# Side-chain edits at the interface of a minibinder and a DUF4864 protein

The target was a DUF4864 domain-containing protein from Rhodobacterales, possibly a single domain of it.

Target sequence: MTRFLSFLVVIFLLALPARADDAARQVISDQLDAFQQDDFDTAFTHASPMIQGIFGSSERFGQMVRNGYPMVWRPAEVEFLGERDEGDALMQDVLIRGADGVYHELEYEMIQGPGGWKINGVRVKRTGEGLA

Starting minibinder sequence: MKVSFDLKDEKIELELSQEDFMLFMRKLFDLIDEKDYKGIFNFFGPGEFFISSKDFSPEDLKKVKKLVKAVAKNKGNLKELFKELD

Computed backbone of the complex, before any changes:
Amino acid sequence: MTRFLSFLVVIFLLALPARADDAARQVISDQLDAFQQDDFDTAFTHASPMIQGIFGSSERFGQMVRNGYPMVWRPAEVEFLGERDEGDALMQDVLIRGADGVYHELEYEMIQGPGGWKINGVRVKRTGEGLA
Amino acid sequence: MKVSFDLKDEKIELELSQEDFMLFMRKLFDLIDEKDYKGIFNFFGPGEFFISSKDFSPEDLKKVKKLVKAVAKNKGNLKELFKELD
């Protein structure tokens, strides 16, 4: 009987539900993983309908990421920072260290649609040593 | 959607619907060489976009200036305009 309470506590802690912002963070992680594998088809599926309409193809989307966002294409380290709920979007800050060792603070605009969370925009907030 | 252009010798600001912004951006990517994609800052989102052409090749800068000025002139008619620019 003395160990029964300990088992209940362990079971209860393992059953804690995931938060909704964890789902949005998982979409960002899945896209970054796809970029690292040059799987631009998969990476494009995480983009919102607006972003998909702008680029028209995963190939052009991949060209933009490689040429404009090398820290997103080849992240060495990724750290999720704070987020803000702005009603129709969740703004998620992410610290990324690029393959060149330079840190970037990015802001992801996340929207939720019928297919789940989608990335509707990424803004570079800061670049440089002050971010580490 | 507000889009600001820093075209070295002038600054142009446009207010576009989301549909017109999507058409504009698609045309822009069709027009320029992929090596110049890094000349486009401030990325996707519903708020404000800032596009700097300072890293564009002279050829692509000329195309971008022509496109931006044509769009500024023909607000509300981008579908028609882009058929003529193809």
């Amino acid at each position: 009987m003395t160990r029964f309470l300990s088992f209940l506590v362990v079971i209860f802690l393992l059953a804690l539900p995931a938060r909704a912002d964890d789902a949005a963070r998982q979409v960002i992680s899945d896209q970054l993983d796809a970029f690292q594998q040059d799987d631009f088809d998969t990476a494009f599926t995480h983009a919102s309908p607006m972003i998909q309409g702008i680029f028209g193809s995963s190939e052009r989307f991949g060209q933009m990421v490689r040429n404009g966002y090398p820290m997103v294409w080849r992240p060495a380290e990724v750290e999720f920072l704070g987020e803000r709920d702005e009603g129709d979007a969740l703004m998620q800050d992410v610290l990324i260290r690029g393959a060149d060792g330079v840190y970037h603070e990015l802001e992801y605009e996340m929207i939720q649609g019928p297919g789940g969370w989608k990335i509707n925009g990424v803004r570079v907030k800061r670049t440089g040593e002050g971010l580490a | 959607m507000k889009v600001s252009f820093d075209l070295k010798d002038e600054k142009i600001e446009l207010e576009l619907s989301q549909e017109d912004f999507m058409l504009f951006m698609r045309k822009l990517f069709d027009l320029i060489d992929e090596k110049d994609y890094k000349g486009i800052f401030n990325f996707f989102g519903p708020g404000e976009f800032f596009i700097s052409s300072k890293d564009f090749s002279p050829e692509d800068l000329k195309k971008v200036k022509k496109l931006v000025k044509a769009v500024a002139k023909n607000k509300g008619n981008l579908k028609e305009l882009f058929k003529e620019l193809d």

Every structure and outcome described here came from computational prediction, and none was measured in a laboratory.

## The binder's N-terminal region and target Met50

The first design carried Met1→Lys, in the binder's first strand, where the methionine had rested on target Met50. After this edit, the binder was predicted to hold the target about as tightly as its parent, the starting design, which was retained. Lysine found no stable partner, suggesting that the original contact contributed little.

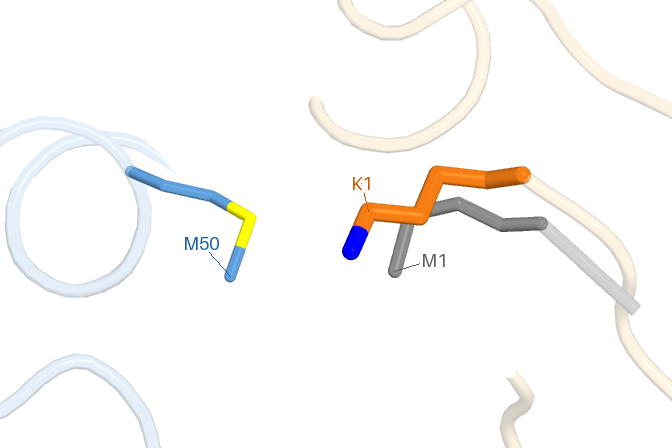
Met1→Lys beside target Met50, with the old side chain in gray, the new one in orange and target residues in blue. In every panel, a dashed line is a polar contact in that particular model; the text goes by what most predictions agree on, which may be fewer bonds.

Gln18→Phe altered a residue in the binder's first helix that also lay against target Met50. In a word, the prediction was worse, and the edit was dropped. No reliable pose emerged, so new contacts could not be assigned. A rigid ring may have been harder to accommodate than the flexible glutamine.

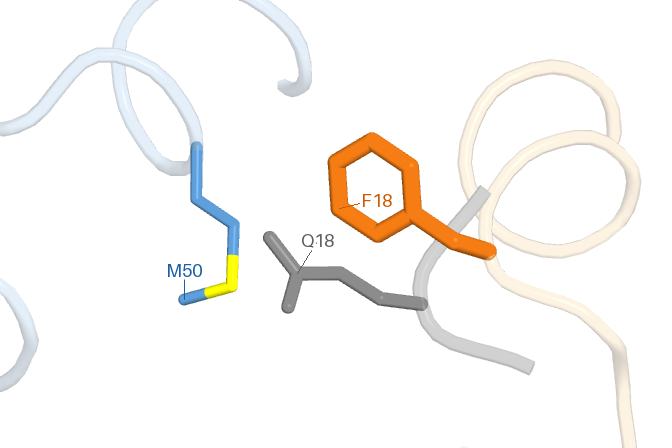
Gln18→Phe near target Met50.

## The binder's loop and second helix

Gly45→Arg added a long, charged side chain to the binder's loop, where glycine had only grazed target Glu109. The edit was predicted to be neutral with respect to affinity and was not kept. The arginine lay against target Arg123, a pairing of like charges. Elsewhere, binder Lys38 reached target Gly68, while binder Glu34 lost a backbone hydrogen bond to target Asn67; these changes may have offset one another.

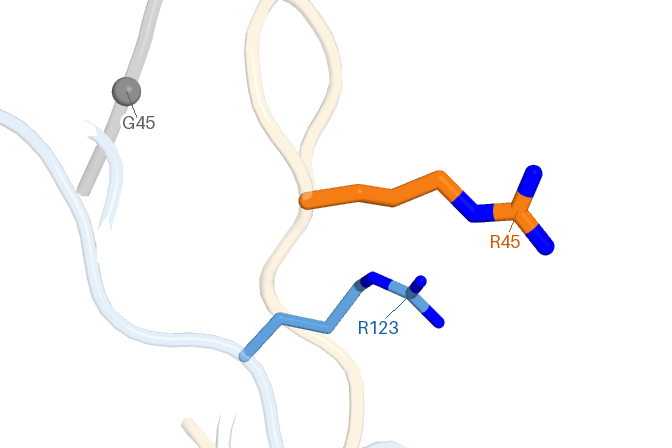
Gly45→Arg with target Arg123, the old binder superimposed on the new pose.

In the same loop, Phe43→Val removed a ring that had leaned on target Arg123. With this edit, the complex was expected to be as stable as before, and the parent stood. Valine scarcely reached the arginine, and binder Met22 lost touch with target Met50. The ring thus appeared dispensable in this pose.

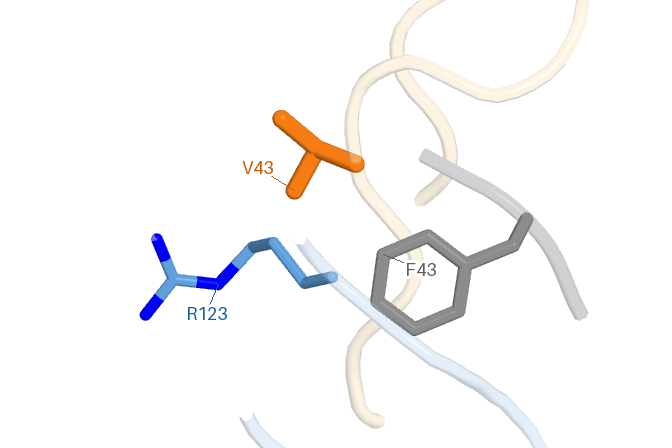
Phe43→Val with target Arg123, the old binder superimposed on the new pose.

Pro46→Gly replaced a loop proline that had sat against target Glu109. The resulting binder was predicted to bind no differently and was set aside. Glycine made no lasting contact, and binder Met22 again left target Met50. Neither the proline's packing nor its rigidity seemed essential.

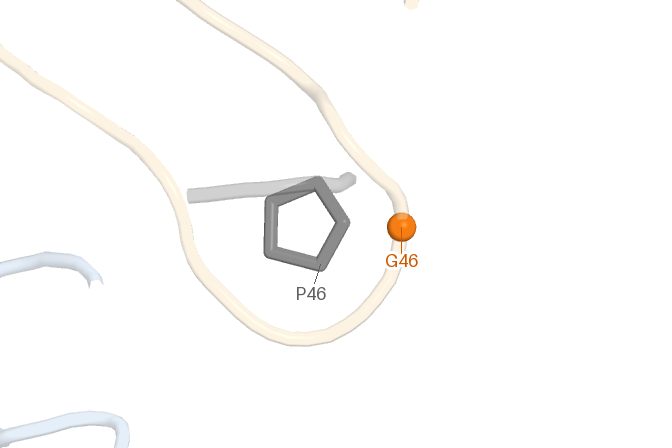
Pro46→Gly, the old binder superimposed on the new pose, with no target residue near enough to be drawn.

Tyr37→Asp fell in the binder's second helix, where tyrosine had covered target Gln63 and Met64. After the edit, the binder was predicted to grip the target more loosely than the parent, and the design was discarded. Its pose was too uncertain to interpret. Aspartate is short, charged and a poor helix former, any of which might have mattered beside the nonpolar methionine.

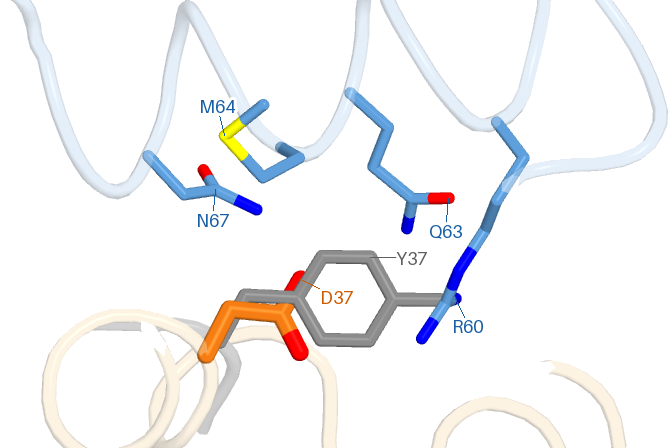
Tyr37→Asp near target Arg60, Gln63, Met64 and Asn67.

Phe44→Trp enlarged a loop residue that had contacted target Ile51, Ile54 and Gly121. The computed outcome was, in a word, neutral, leaving the parent in place. Tryptophan settled on target Asn120 and Gly121, away from both isoleucines, and binder Met22 parted from target Met50. The larger ring apparently exchanged one surface for another without net benefit.

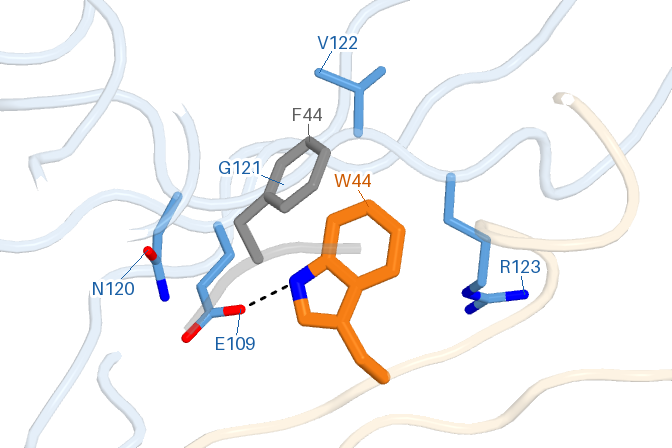
Phe44→Trp with target Glu109 and Asn120 through Arg123, the old binder superimposed on the new pose.

Phe44→Tyr instead added a hydroxyl to the ring that had touched target Ile51, Ile54 and Gly121. This edit also left the predicted affinity essentially unchanged and was not adopted. Tyrosine lay along target Gly121, Val122 and Arg123, hydrogen bonding to the Val122 backbone. Binder Lys38 gained target Gly68, while binder Met22 lost target Met50. The new bond may only have compensated for lost nonpolar packing.

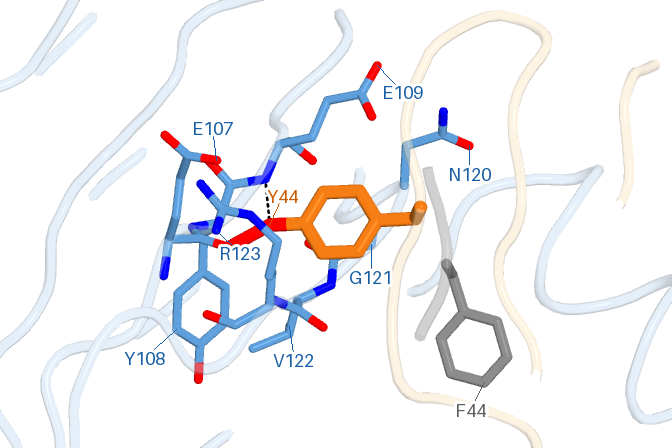
Phe44→Tyr beside target Glu107 through Glu109 and Asn120 through Arg123.

## The target helix from Met50 to Ile54

Met1→Leu revisited the binder's N-terminal contact with target Met50. Given this edit, the complex was expected to be about as stable as the parent's, so methionine stayed. Leucine formed no persistent contact, and binder Phe29 slipped off target Ile54. With both a charged and a nonpolar replacement tolerated, position 1 looked peripheral.

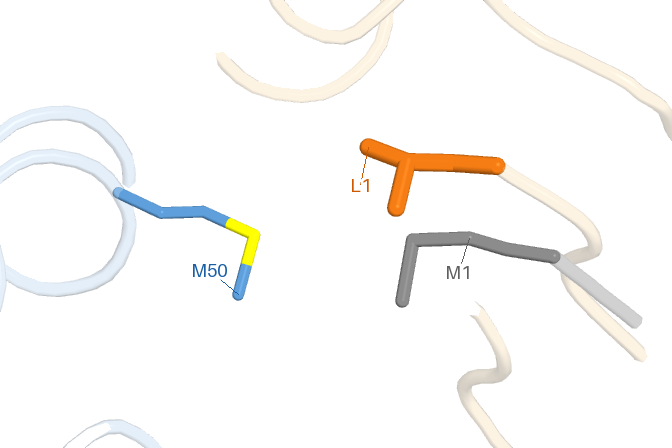
Met1→Leu near target Met50.

Met22→Ile changed a residue of the binder's first helix that had packed against target Met50 and Gly53. The edit was predicted to make the binder bind better, and this design became the parent. Isoleucine kept both contacts and added target Ile54. Its compact, less flexible side chain plausibly fitted more snugly against the target helix, where Gly53, having no side chain, allows a close approach.

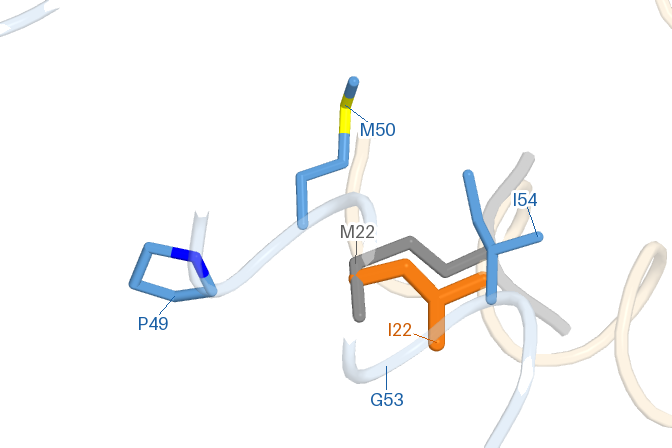
Met22→Ile against target Pro49, Met50, Gly53 and Ile54.

## The target strands and the helical surface around Arg60

Phe43→Pro was made in the Ile22 parent, where the phenylalanine spanned target Glu109, Gly121, Val122 and Arg123. After this edit, the binder was predicted to hold on about as tightly as the parent, which was kept. The pose shifted, and proline had no consistent contact with the target. The rearrangement may have made up for the missing ring.

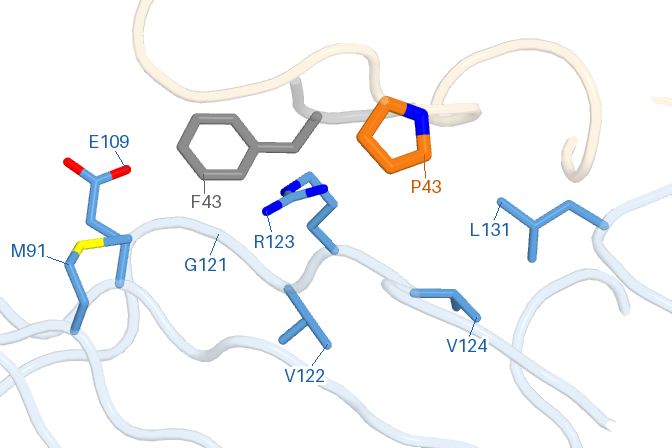
Phe43→Pro near target Met91, Glu109, Gly121 through Val124 and Leu131.

Arg26→Asn shortened a residue in the binder's first helix that had hydrogen bonded to the backbone of target Gly53 and rested on target Ile54 and Gly56. The prediction could be summed up as neutral, and arginine was retained. Asparagine hydrogen bonded to the backbone of both Gly53 and Ile54, suggesting that a hydrogen-bond donor could serve here without arginine's length or charge.

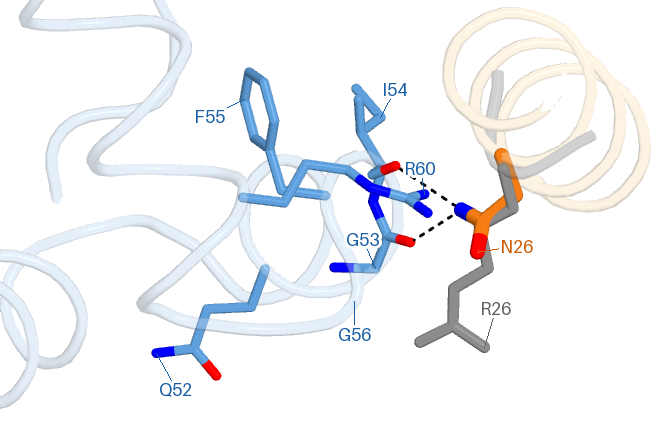
Arg26→Asn beside target Gln52 through Gly56 and Arg60.

Phe44→Gln put a polar side chain in the loop, where the phenylalanine of this parent only brushed target Arg123. The edit enhanced the predicted affinity and was carried forward with Ile22. Glutamine likewise made only glancing contact with the arginine, but binder Phe41 now packed against target Ile51. The benefit was therefore probably indirect: removing a little-used ring may have let the loop seat Phe41 more favorably.

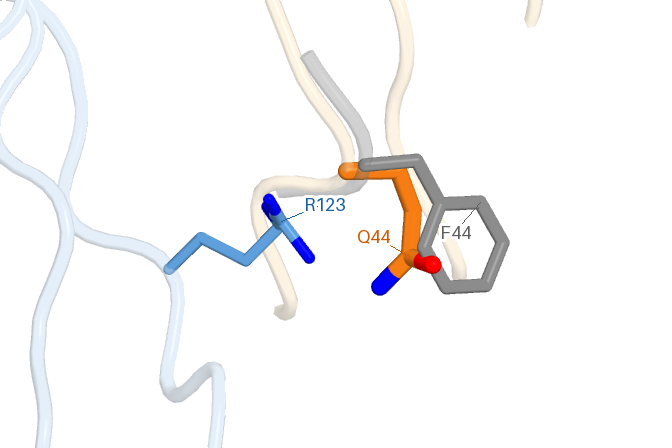
Phe44→Gln near target Arg123.

Phe43→His was then introduced into the Ile22 + Gln44 parent, whose phenylalanine still lay across target Glu109, Gly121, Val122 and Arg123. With histidine, the complex was expected to be less stable, and the edit was rejected. The new ring kept all but Arg123 and hydrogen bonded to the Gly121 backbone. Binder Phe29 moved from target Arg60 to Met64, while binder Arg26 left target Gly56 and drew away from the like-charged Arg60. These mixed changes offered no clear explanation, although partly burying a polar ring may have cost more than the bond returned.

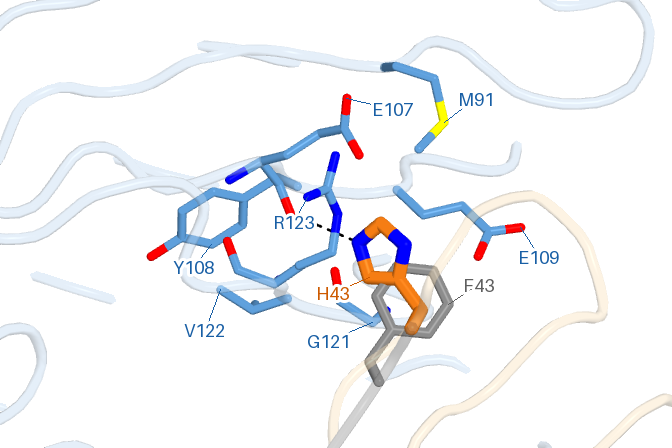
Phe43→His with target Met91, Glu107 through Glu109 and Gly121 through Arg123.

Tyr37→Gln replaced the second-helix ring, which in this parent contacted target Arg60, Gln63 and Met64. The design was predicted to bind no differently and was not pursued. Glutamine merely skimmed Arg60, binder Glu34 no longer packed on target Gln63, and binder Phe41 lost its backbone hydrogen bond to target Tyr69. That such losses were tolerated suggested that aspartate had suffered from its own chemistry more than from the missing ring, although the parents differed.

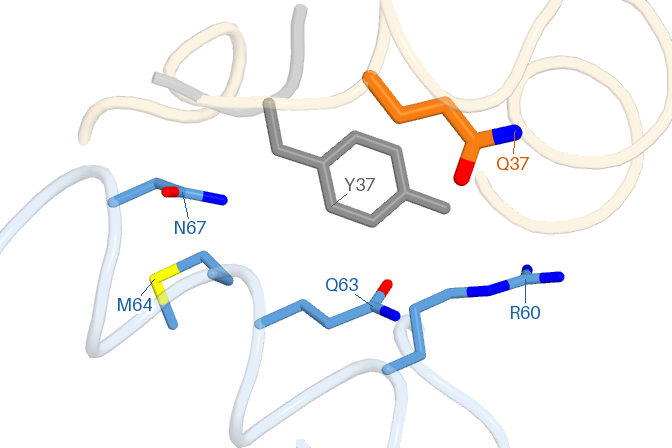
Tyr37→Gln near target Arg60, Gln63, Met64 and Asn67.

Phe43→Met offered a flexible, nonpolar replacement for the ring on target Glu109, Gly121, Val122 and Arg123. After the edit, the modelled hold on the target was about as tight as the parent's, and the parent remained. Methionine touched only Gly121 and Val122, and binder Phe49 lost target Met50. A smaller nonpolar footprint on the target strand seemed sufficient.

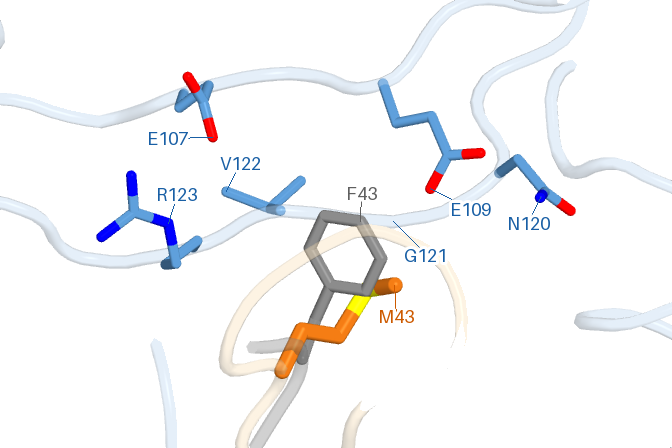
Phe43→Met beside target Glu107, Glu109 and Asn120 through Arg123.

## The surfaces at target Gly53 and Gly121

Ile22→Leu exchanged one isomer for another in the binder's first helix, where isoleucine in this parent rested on target Met50 and Gly53. The predicted outcome was far worse, and isoleucine was kept. Leucine contacted Gly53 and Ile54 but not Met50. Binder Gln18 and Phe21 also lost Met50, and binder Arg26 stopped packing on Gly53, although binder Phe41 gained target Met64. Moving the branch point one carbon outward probably disturbed the seating of the helix, implying that shape mattered more than hydrophobicity alone.

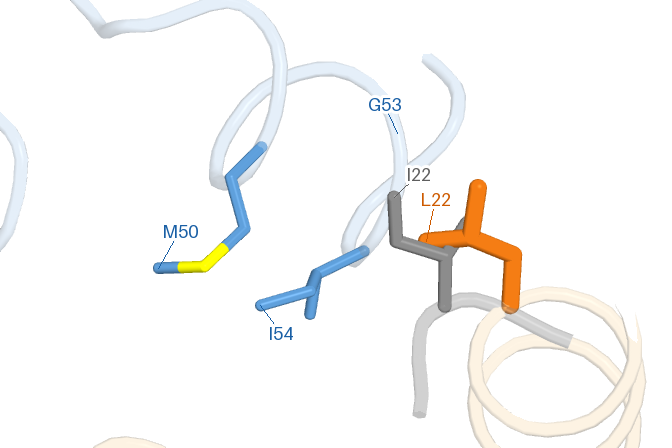
Ile22→Leu against target Met50, Gly53 and Ile54.

Phe43→Pro was tested again, now alongside Ile22 and Gln44, removing the ring from target Glu109, Gly121, Val122 and Arg123. Here the edit enhanced the predicted affinity, and it was adopted. Proline packed on Gly121 and Val122, and binder Phe41 gained target Met64, while binder Arg26 gave up packing on target Gly53 and Ile54. Proline may have stiffened the loop in a useful conformation. Because the same edit had been neutral beside Phe44, its benefit appeared to depend on the neighboring Gln44.

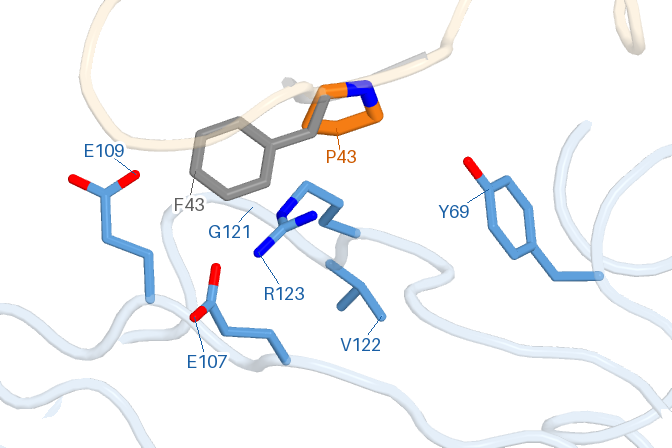
Phe43→Pro near target Tyr69, Glu107, Glu109 and Gly121 through Arg123.

## The assembled interface

The best design overall combined Met22→Ile + Phe43→Pro + Phe44→Gln. It was predicted to bind far better than the starting design, with a confidently modelled interface.

Final sequence: MKVSFDLKDEKIELELSQEDFILFMRKLFDLIDEKDYKGIFNPQGPGEFFISSKDFSPEDLKKVKKLVKAVAKNKGNLKELFKELD

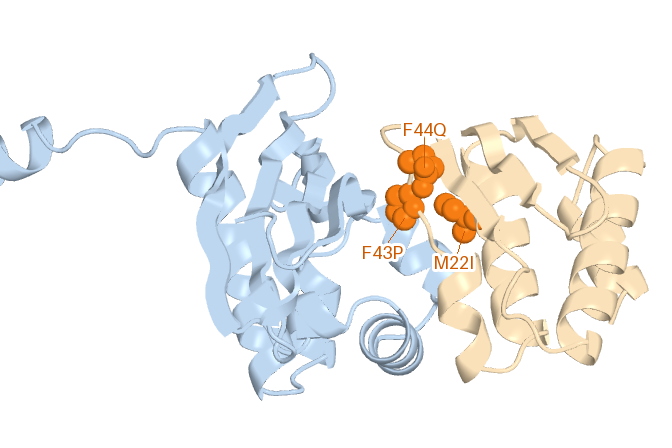
The whole final complex, with the target in pale blue, the binder in pale orange and the side chains that differ from the start as orange spheres.

The predictions favored close nonpolar packing on target Met50, Gly53 and Ile54, supplied by binder Phe21, Ile22 and Met25. Position 22 was best served by β-branched isoleucine, ahead of methionine and far ahead of leucine. Nearby, position 26 accepted either arginine or asparagine as a donor to the target backbone.

Binder Phe41 covered target Ile51, Ile54, Phe55 and Met64, and binder Phe29 lay on target Phe55 and Arg60. At the polar margin, binder Asp30 formed a salt bridge with target Arg60, and binder Glu34 hydrogen bonded to target Gln63. None of these binder residues was edited, so the case for aromatic and acidic side chains there rested on modelled contacts alone.

Against target Gly121 and Val122, the predictions favored a compact proline at binder position 43 paired with a polar glutamine at 44, whereas other aromatics at 44 brought no gain in the starting design. Positions 1, 45 and 46 tolerated the replacements tried, and position 37 accepted tyrosine or glutamine. The side chains to avoid, according to the predictions, were phenylalanine at 18, aspartate at 37, histidine at 43 and, above all, leucine at 22.